User: The target is a Roadblock/LAMTOR2 domain-containing protein from Heterotrichida.

Target sequence: MASTMAEIEETMKRLTEPDFILGYAIYSPDAIPIKYKKLEYKQVVQYGALISSLLLRAKTNIRNLDLKPPDTELQTIRIRTLRDTELIISHVNDNFMLVIQQCEGKNKPQADEGKAEEVKEA

Starting minibinder: DDDPNYTYGLPFNPNTGNYYLGIYKEEDGDEYDRELKVAFKISKDDYDELEKEVKKSGKGFVKLTKKEAEELKEEYKKKYKPLIEYPFN

Predicted complex (target, then binder):
């Protein structure tokens, strides 16, 4: 649990903005909730079933796009809803996680042209 | 007197039809923050028996002392192999 949780936390830091996470859940491959925060248990169970089906279908579809390896391996899905809530779904080892975060008021700042683009690291 | 709170819940995956027993530890005494300690894939008969207490709570889980959680775990380990098991802390 401790080392697995450390990998989950590192992945979450990389993929999310921790200031405004509304809640999250970690699931086994069978969609059994392993850990969750700021969510109701009944919701967590329902989300696991729905998200596991979505993730499996997306993984299959990405492999069928006939892209060049390694681009055929799905790792993360981001879904933005109409009210600026974002669902982040990602594999972590054999498990998967769902993060729900609030992206309201997030404007994409535009850096001035003429500066080398930098990959920001989390 | 700082005994951790535990719960059990009964996950059910309607996509697969599988029934589970999960025993959880509450983090920070908050029902919205839980960590799984052990899970079993169980029969419908056992699920239905456990569900009697879960329905009384109205919350989808039943609170347990640590001793009750350990007893429930050991009882179910006699009949089922755990799918997932973490140390009780």
């Amino acid at each position: 649990m401790a080392s697995t949780m450390a990998e989950i936390e590192e992945t979450m830091k990389r993929l999310t903005e921790p200031d405004f996470i509304l809640g999250y859940a970690i699931y086994s491959p069978d969609a059994i909730p392993i850990k969750y925060k700021k969510l109701e248990y009944k919701q967590v169970v329902q989300y696991g079933a729905l998200i596991s089906s979505l993730l499996l279908r997306a993984k299959t579809n990405i492999r069928n796009l006939d892209l060049k390896p390694p681009d055929t391996e799905l790792q993360t899905i981001r879904i933005r809803t109409l009210r600026d809530t974002e669902l982040i779904i990602s594999h972590v080892n054999d498990n998967f996680m769902l993060v729900i975060q609030q992206c309201e008021g997030k404007n994409k700042p535009q850096a001035d042209e003429g500066k080398a683009e930098e990959v920001k690291e989390a | 007197d700082d005994d951790p709170n535990y719960t059990y819940g009964l996950p059910f995956n309607p996509n697969t039809g599988n029934y589970y027993l999960g025993i959880y530890k509450e983090e920070d005494g908050d029902e919205y923050d839980r960590e799984l300690k052990v899970a079993f894939k169980i029969s419908k008969d056992d699920y239905d028996e456990l569900e009697k207490e879960v329905k009384k709570s109205g919350k989808g889980f039943v609170k347990l002392t640590k001793k009750e959680a350990e007893e429930l775990k050991e009882e179910y380990k006699k009949k089922y192999k755990p799918l997932i098991e973490y140390p009780f802390n």

Reply: All structures and outcomes here come from computational predictions of the binding interface, not from measurements.

User: The first trial is Tyr24→Phe + Asp33→Phe. Binder Tyr24 hydrogen-bonds to the backbone of target Pro33 and rests against Pro33 and Tyr41. Binder Asp33 touches target Lys37 and hydrogen-bonds to the Lys38 backbone. What happens?

Reply: The design ranks worse. Phe24 still meets target Pro33 and Tyr41, and Phe33 lies against target Lys35 and Lys37, but neither ring can make the old hydrogen bonds. Either loss could be responsible.

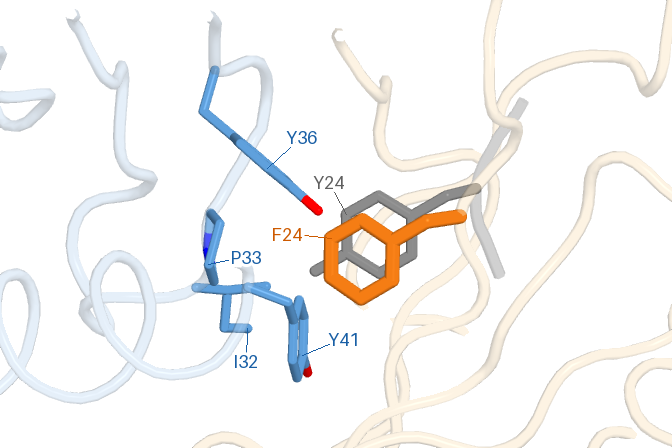
Tyr24→Phe, with the old side chain gray, the new one orange, and target Ile32, Pro33, Tyr36 and Tyr41 blue. Only one of the repeated predictions is pictured each time, with dashes for its possible hydrogen bonds; the text counts only contacts that most of the models share.

User: What about Glu31→Phe + Tyr86→Leu? Binder Glu31 grazes target Tyr36, and binder Tyr86 contacts target Met1.

Reply: It ranks about the same, so the starting sequence remains the working design. Neither new residue holds a steady contact, suggesting that these positions contribute little.

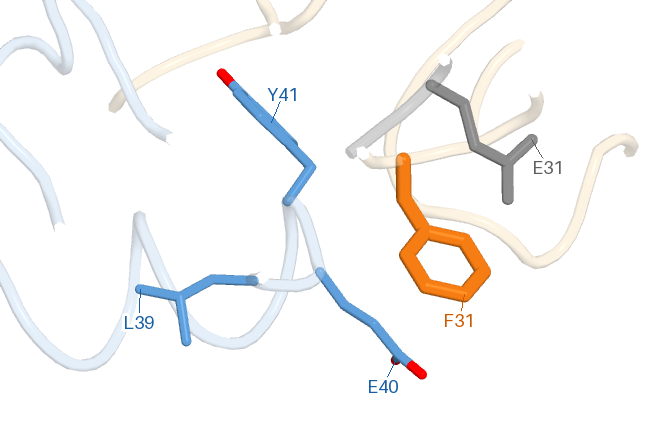
Glu31→Phe, shown with target Leu39, Glu40 and Tyr41.

User: How does Leu36→Trp + Ala39→Ile fare? In the binder's third strand, Leu36 pairs backbones with target Ile34 and packs against it, while Ala39 touches target Ile32.

Reply: It ranks far worse, and the binder cannot be placed on the target with confidence. Both mutations add bulk near the paired strands, which may keep the backbones from meeting.

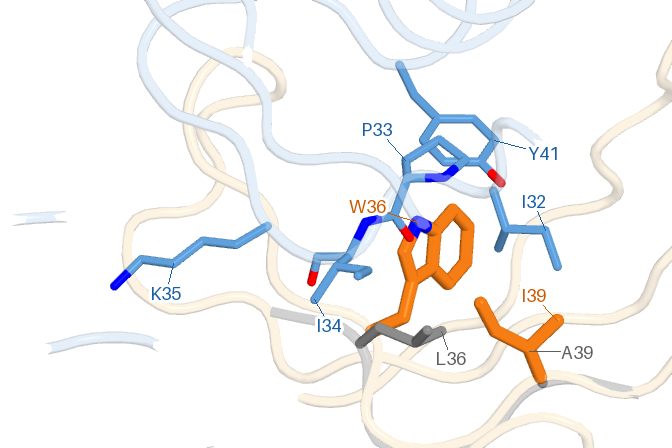
Leu36→Trp + Ala39→Ile laid onto the earlier design's pose, with target Ile32, Pro33, Ile34 and Lys35.

User: And Tyr24→Val + Ala39→Ile? These replace the binder's ring against target Pro33 and Tyr41 and its methyl group against target Ile32.

Reply: This pair also ranks far worse, with no reliable binding arrangement. Valine may be too short to replace the ring, or isoleucine may crowd the alanine site. Ala39→Ile is shared with the previous trial, making it a suspect, though neither trial isolates it.

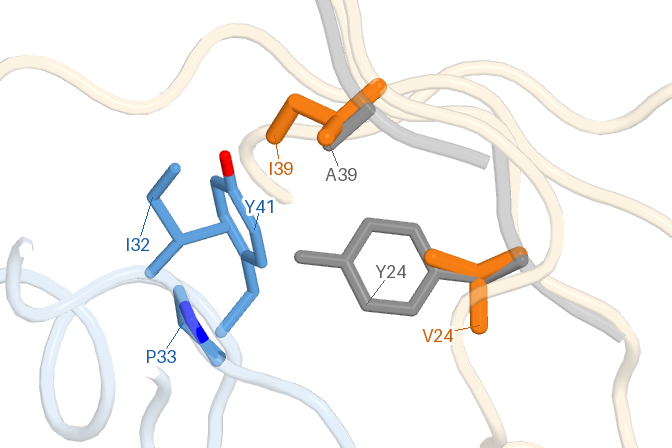
Tyr24→Val + Ala39→Ile, with target Ile32, Pro33 and Tyr41.

User: Next is Asp33→Glu + Gly58→Tyr. Binder Asp33 contacts target Lys37 and the Lys38 backbone, while Gly58, in a binder loop, only brushes target Lys42.

Reply: This ranks better and becomes the working design. Glu33 lies against target Lys35 and Lys37 and forms a salt bridge with Lys35, while Tyr58 still only brushes target Lys42. Binder Tyr24 also gains contact with target Tyr36. The longer acid plausibly reaches the lysine's positive charge more easily, but either mutation could supply the gain.

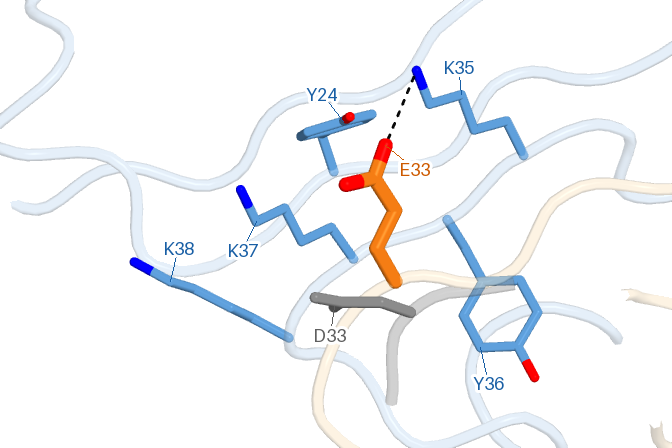
Asp33→Glu, with target Lys35, Tyr36, Lys37 and Lys38.

User: What does Tyr24→His + Tyr58→Trp do? Binder Tyr24 now touches target Pro33, Tyr36 and Tyr41, hydrogen-bonding to Tyr41 and the Pro33 backbone. Binder Tyr58 skims target Lys42.

Reply: The ranking hardly moves, and neither mutation is kept. His24 retains the bond to target Pro33 but loses the other contacts, while the Trp58 backbone hydrogen-bonds to target Lys42. Binder Tyr20 and Leu36 pick up target Asp30 and Ile32, respectively, so gains may offset losses.

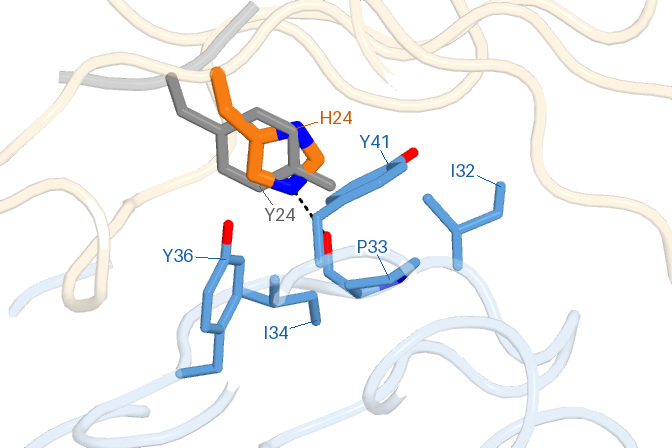
Tyr24→His, with target Pro33, Tyr36 and Tyr41.

User: How about Tyr24→Lys + Leu36→Ile? The binder's tyrosine sits among target Pro33, Tyr36 and Tyr41, and its leucine pairs with target Ile34.

Reply: The result ranks far worse, and the prediction leaves the binder's placement uncertain. Lysine puts a flexible, charged chain among rings, while isoleucine branches right beside the paired backbone. Either could spoil the fit.

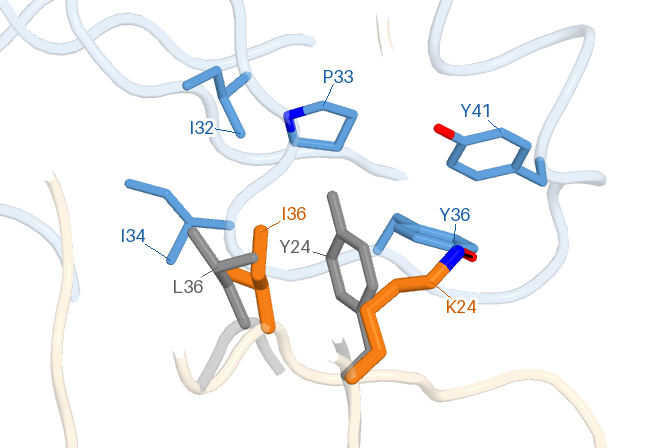
Tyr24→Lys + Leu36→Ile, with target Pro33, Ile34, Tyr36 and Tyr41.

User: Consider Glu33→Trp + Tyr58→Val. Binder Glu33 touches target Lys37 and forms a salt bridge with Lys35, and binder Tyr58 has marginal contact with target Lys42.

Reply: It ranks worse than the working design. Trp33 touches both lysines but cannot form a salt bridge, and Val58 remains marginal. Losing the negative charge is a plausible cause, consistent with the earlier Phe33 variant, although valine may contribute.

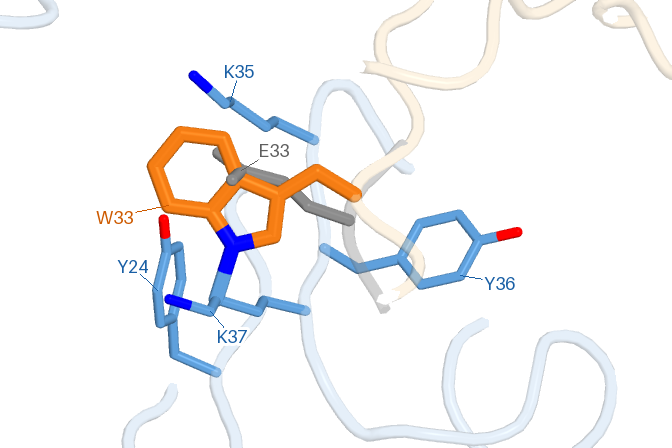
Glu33→Trp, with target Lys35, Tyr36 and Lys37.

User: What about Asn15→Asp alone? This binder loop residue hydrogen-bonds to the backbone of Ala49 in a target helix.

Reply: It ranks about level and is not carried forward. Asp15 loses the bond and only grazes target Ala49 and Ser53, so that bond appears dispensable.

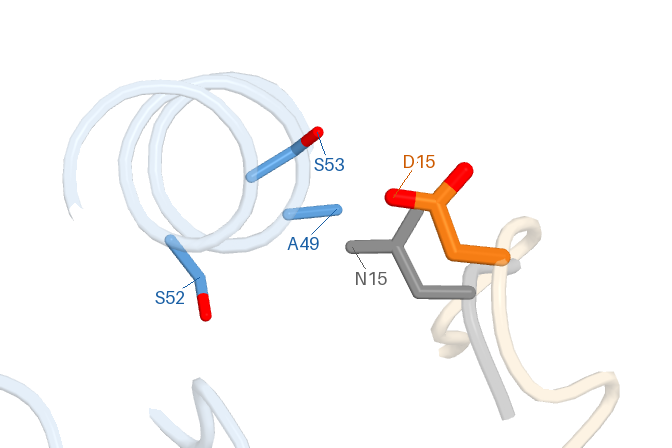
Asn15→Asp, with target Ala49, Ser52 and Ser53.

User: And Asn13→His + Tyr58→Leu? Asn13, in the binder's first strand, hydrogen-bonds to the backbone of target Asp30, while binder Tyr58 lightly touches target Lys42.

Reply: This one ranks worse. His13 loses that bond and merely skims target Asp30, Ala31 and Ser52. The Leu58 backbone bonds to target Lys42, but binder Asn15 and Tyr24 lose their hydrogen bonds to target Ala49 and Tyr41, respectively. The bulkier histidine may shift the binder, though its effect cannot be separated from leucine's.

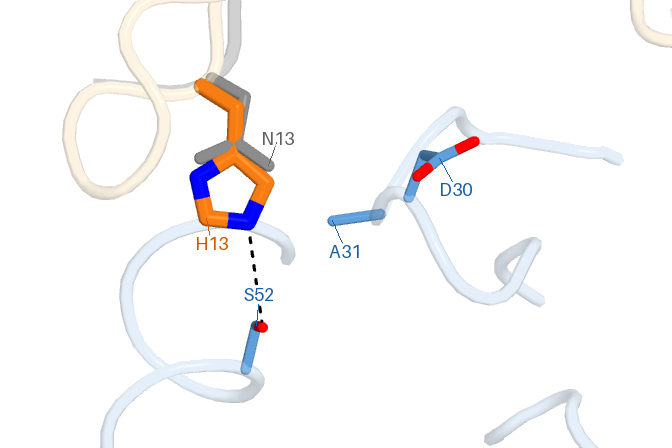
Asn13→His, with target Asp30, Ala31 and Ser52.

User: What happens with Leu36→Phe alone, where the binder's leucine packs against target Ile34 and pairs with its backbone?

Reply: It ranks far worse, and no trustworthy pose emerges. Here a single mutation is responsible. Together with the tryptophan and isoleucine variants, it suggests that this site needs leucine's particular shape, and that being hydrophobic is not enough.

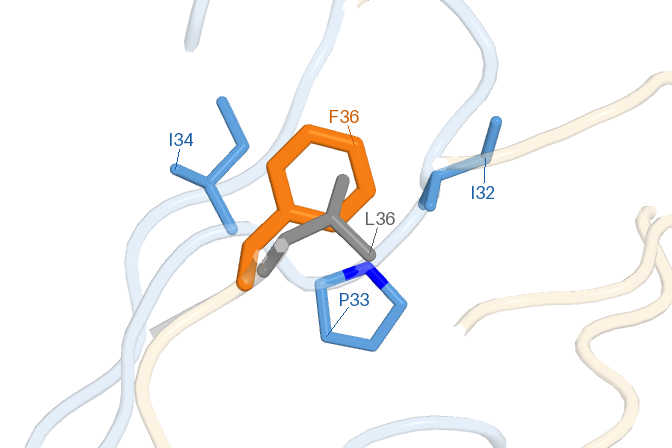
Leu36→Phe, with target Ile32, Pro33 and Ile34.

User: Next is Arg34→Met. Arg34, in the binder's third strand, pairs backbones with target Tyr36, packs against it and makes a further hydrogen bond to it.

Reply: The design ranks better, and Met34 joins the working design. It keeps the backbone pairing and packs against both target Tyr36 and Tyr41. A flexible, nonpolar chain probably suits these aromatic rings better than arginine does. The gain comes despite losing the further hydrogen bond and binder Glu33's salt bridge to target Lys35.

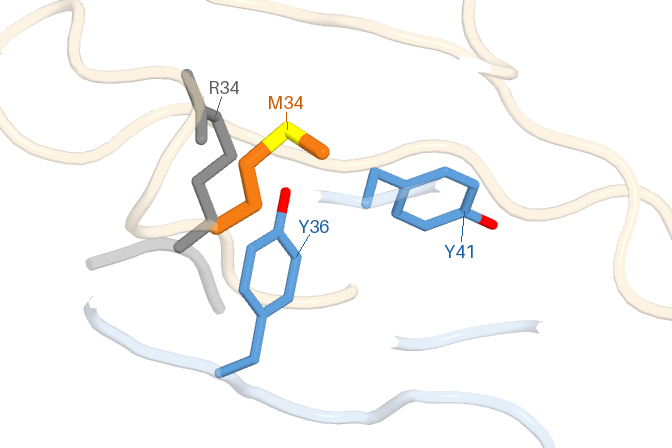
Arg34→Met, with target Tyr36 and Tyr41.

User: What about Asn89→Gln, at the binder's C-terminus, which has no stable contact with the target?

Reply: The ranking is essentially unchanged, so Asn89 stays. Glutamine finds no lasting contact either, presumably because this end lies away from the interface.

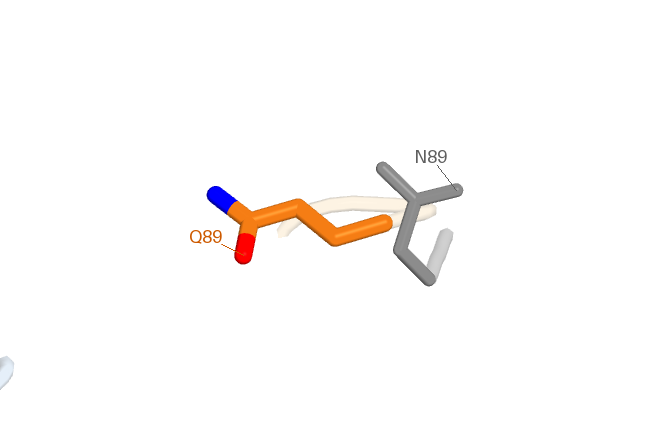
Asn89→Gln, with the old binder laid onto the new pose and no target residue near enough to draw.

User: How does Glu33→Ala + Leu36→Phe do? Binder Glu33 now rests against target Lys37, and binder Leu36 still pairs with target Ile34.

Reply: It ranks far worse, without a dependable pose. Leu36→Phe did that by itself earlier and probably explains it here, so the trial says little about Ala33.

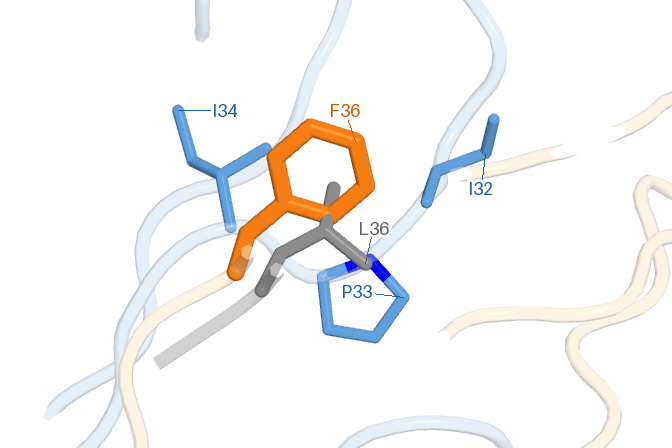
Leu36→Phe, shown with target Ile32, Pro33 and Ile34.

User: And Tyr24→Phe on its own? Binder Tyr24 packs against target Pro33 and Tyr41 and hydrogen-bonds to both.

Reply: It ranks about the same, and the working design keeps tyrosine. Phe24 preserves the packing without the hydrogen bonds, and a few contacts appear elsewhere, so the hydroxyl seems optional. That points to Asp33→Phe as the likelier problem in the first trial, although the surrounding sequence has since changed.

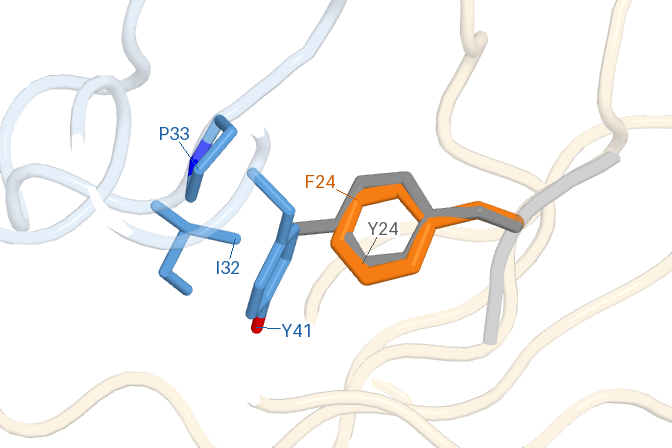
Tyr24→Phe, with target Ile32, Pro33 and Tyr41.

User: What does Pro11→Phe + Gly22→Leu do? Pro11, in the binder's first strand, touches target Pro33. Gly22, in its second strand, makes no consistent contact.

Reply: The pair ranks better and is carried forward. Phe11 packs against target Ala31, Ile32 and Val45, and Leu22 also reaches target Ile32. The larger nonpolar side chains probably cover this hydrophobic patch more fully, though neither can be credited alone.

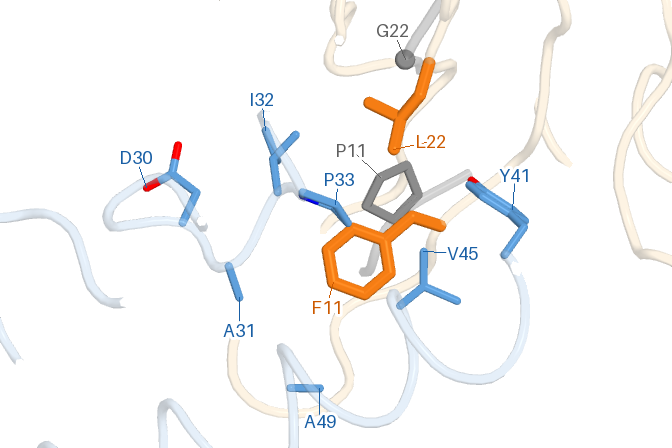
Pro11→Phe + Gly22→Leu, with target Ala31, Ile32, Pro33 and Val45.

User: Which design is best overall?

Reply: The one carrying Pro11→Phe + Gly22→Leu + Asp33→Glu + Arg34→Met + Gly58→Tyr. It ranks far better than the start, and its interface is predicted with confidence.

Final sequence: DDDPNYTYGLFFNPNTGNYYLLIYKEEDGDEYEMELKVAFKISKDDYDELEKEVKKSYKGFVKLTKKEAEELKEEYKKKYKPLIEYPFN

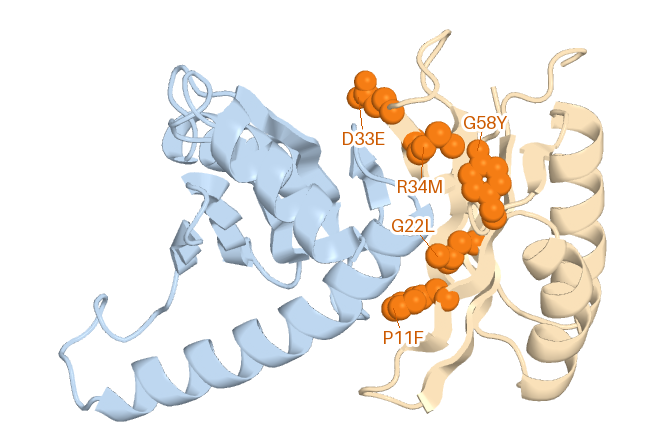
The whole final complex, with the target pale blue, the binder pale orange and side chains that differ from the start as orange spheres.

User: What does this target want from a binder?

Reply: The predictions favor a binder strand paired with the target's, joining the backbones of binder positions 32, 34 and 36 to target Lys38, Tyr36 and Ile34, respectively. Along it they favor leucine at 36, methionine at 34 beside the target's tyrosines, and probably glutamate at 33 facing target Lys35 and Lys37.

They also favor nonpolar cover around target Ile32, supplied by binder Phe11, Tyr20, Leu22 and Ala39. Binder position 24 appears to suit an aromatic ring near target Pro33, with or without a hydroxyl. Binder Asn13 and an aromatic residue at 58 are reasonable to retain, though the evidence comes only from paired mutations. The changes tried at binder positions 15, 31, 86 and 89 make little difference.

The clearest thing to avoid in the binder is phenylalanine at 36. Tryptophan or isoleucine there, isoleucine at 39, valine or lysine at 24, and aromatic residues at 33 also look unfavorable in the predictions, though each appears only alongside another mutation.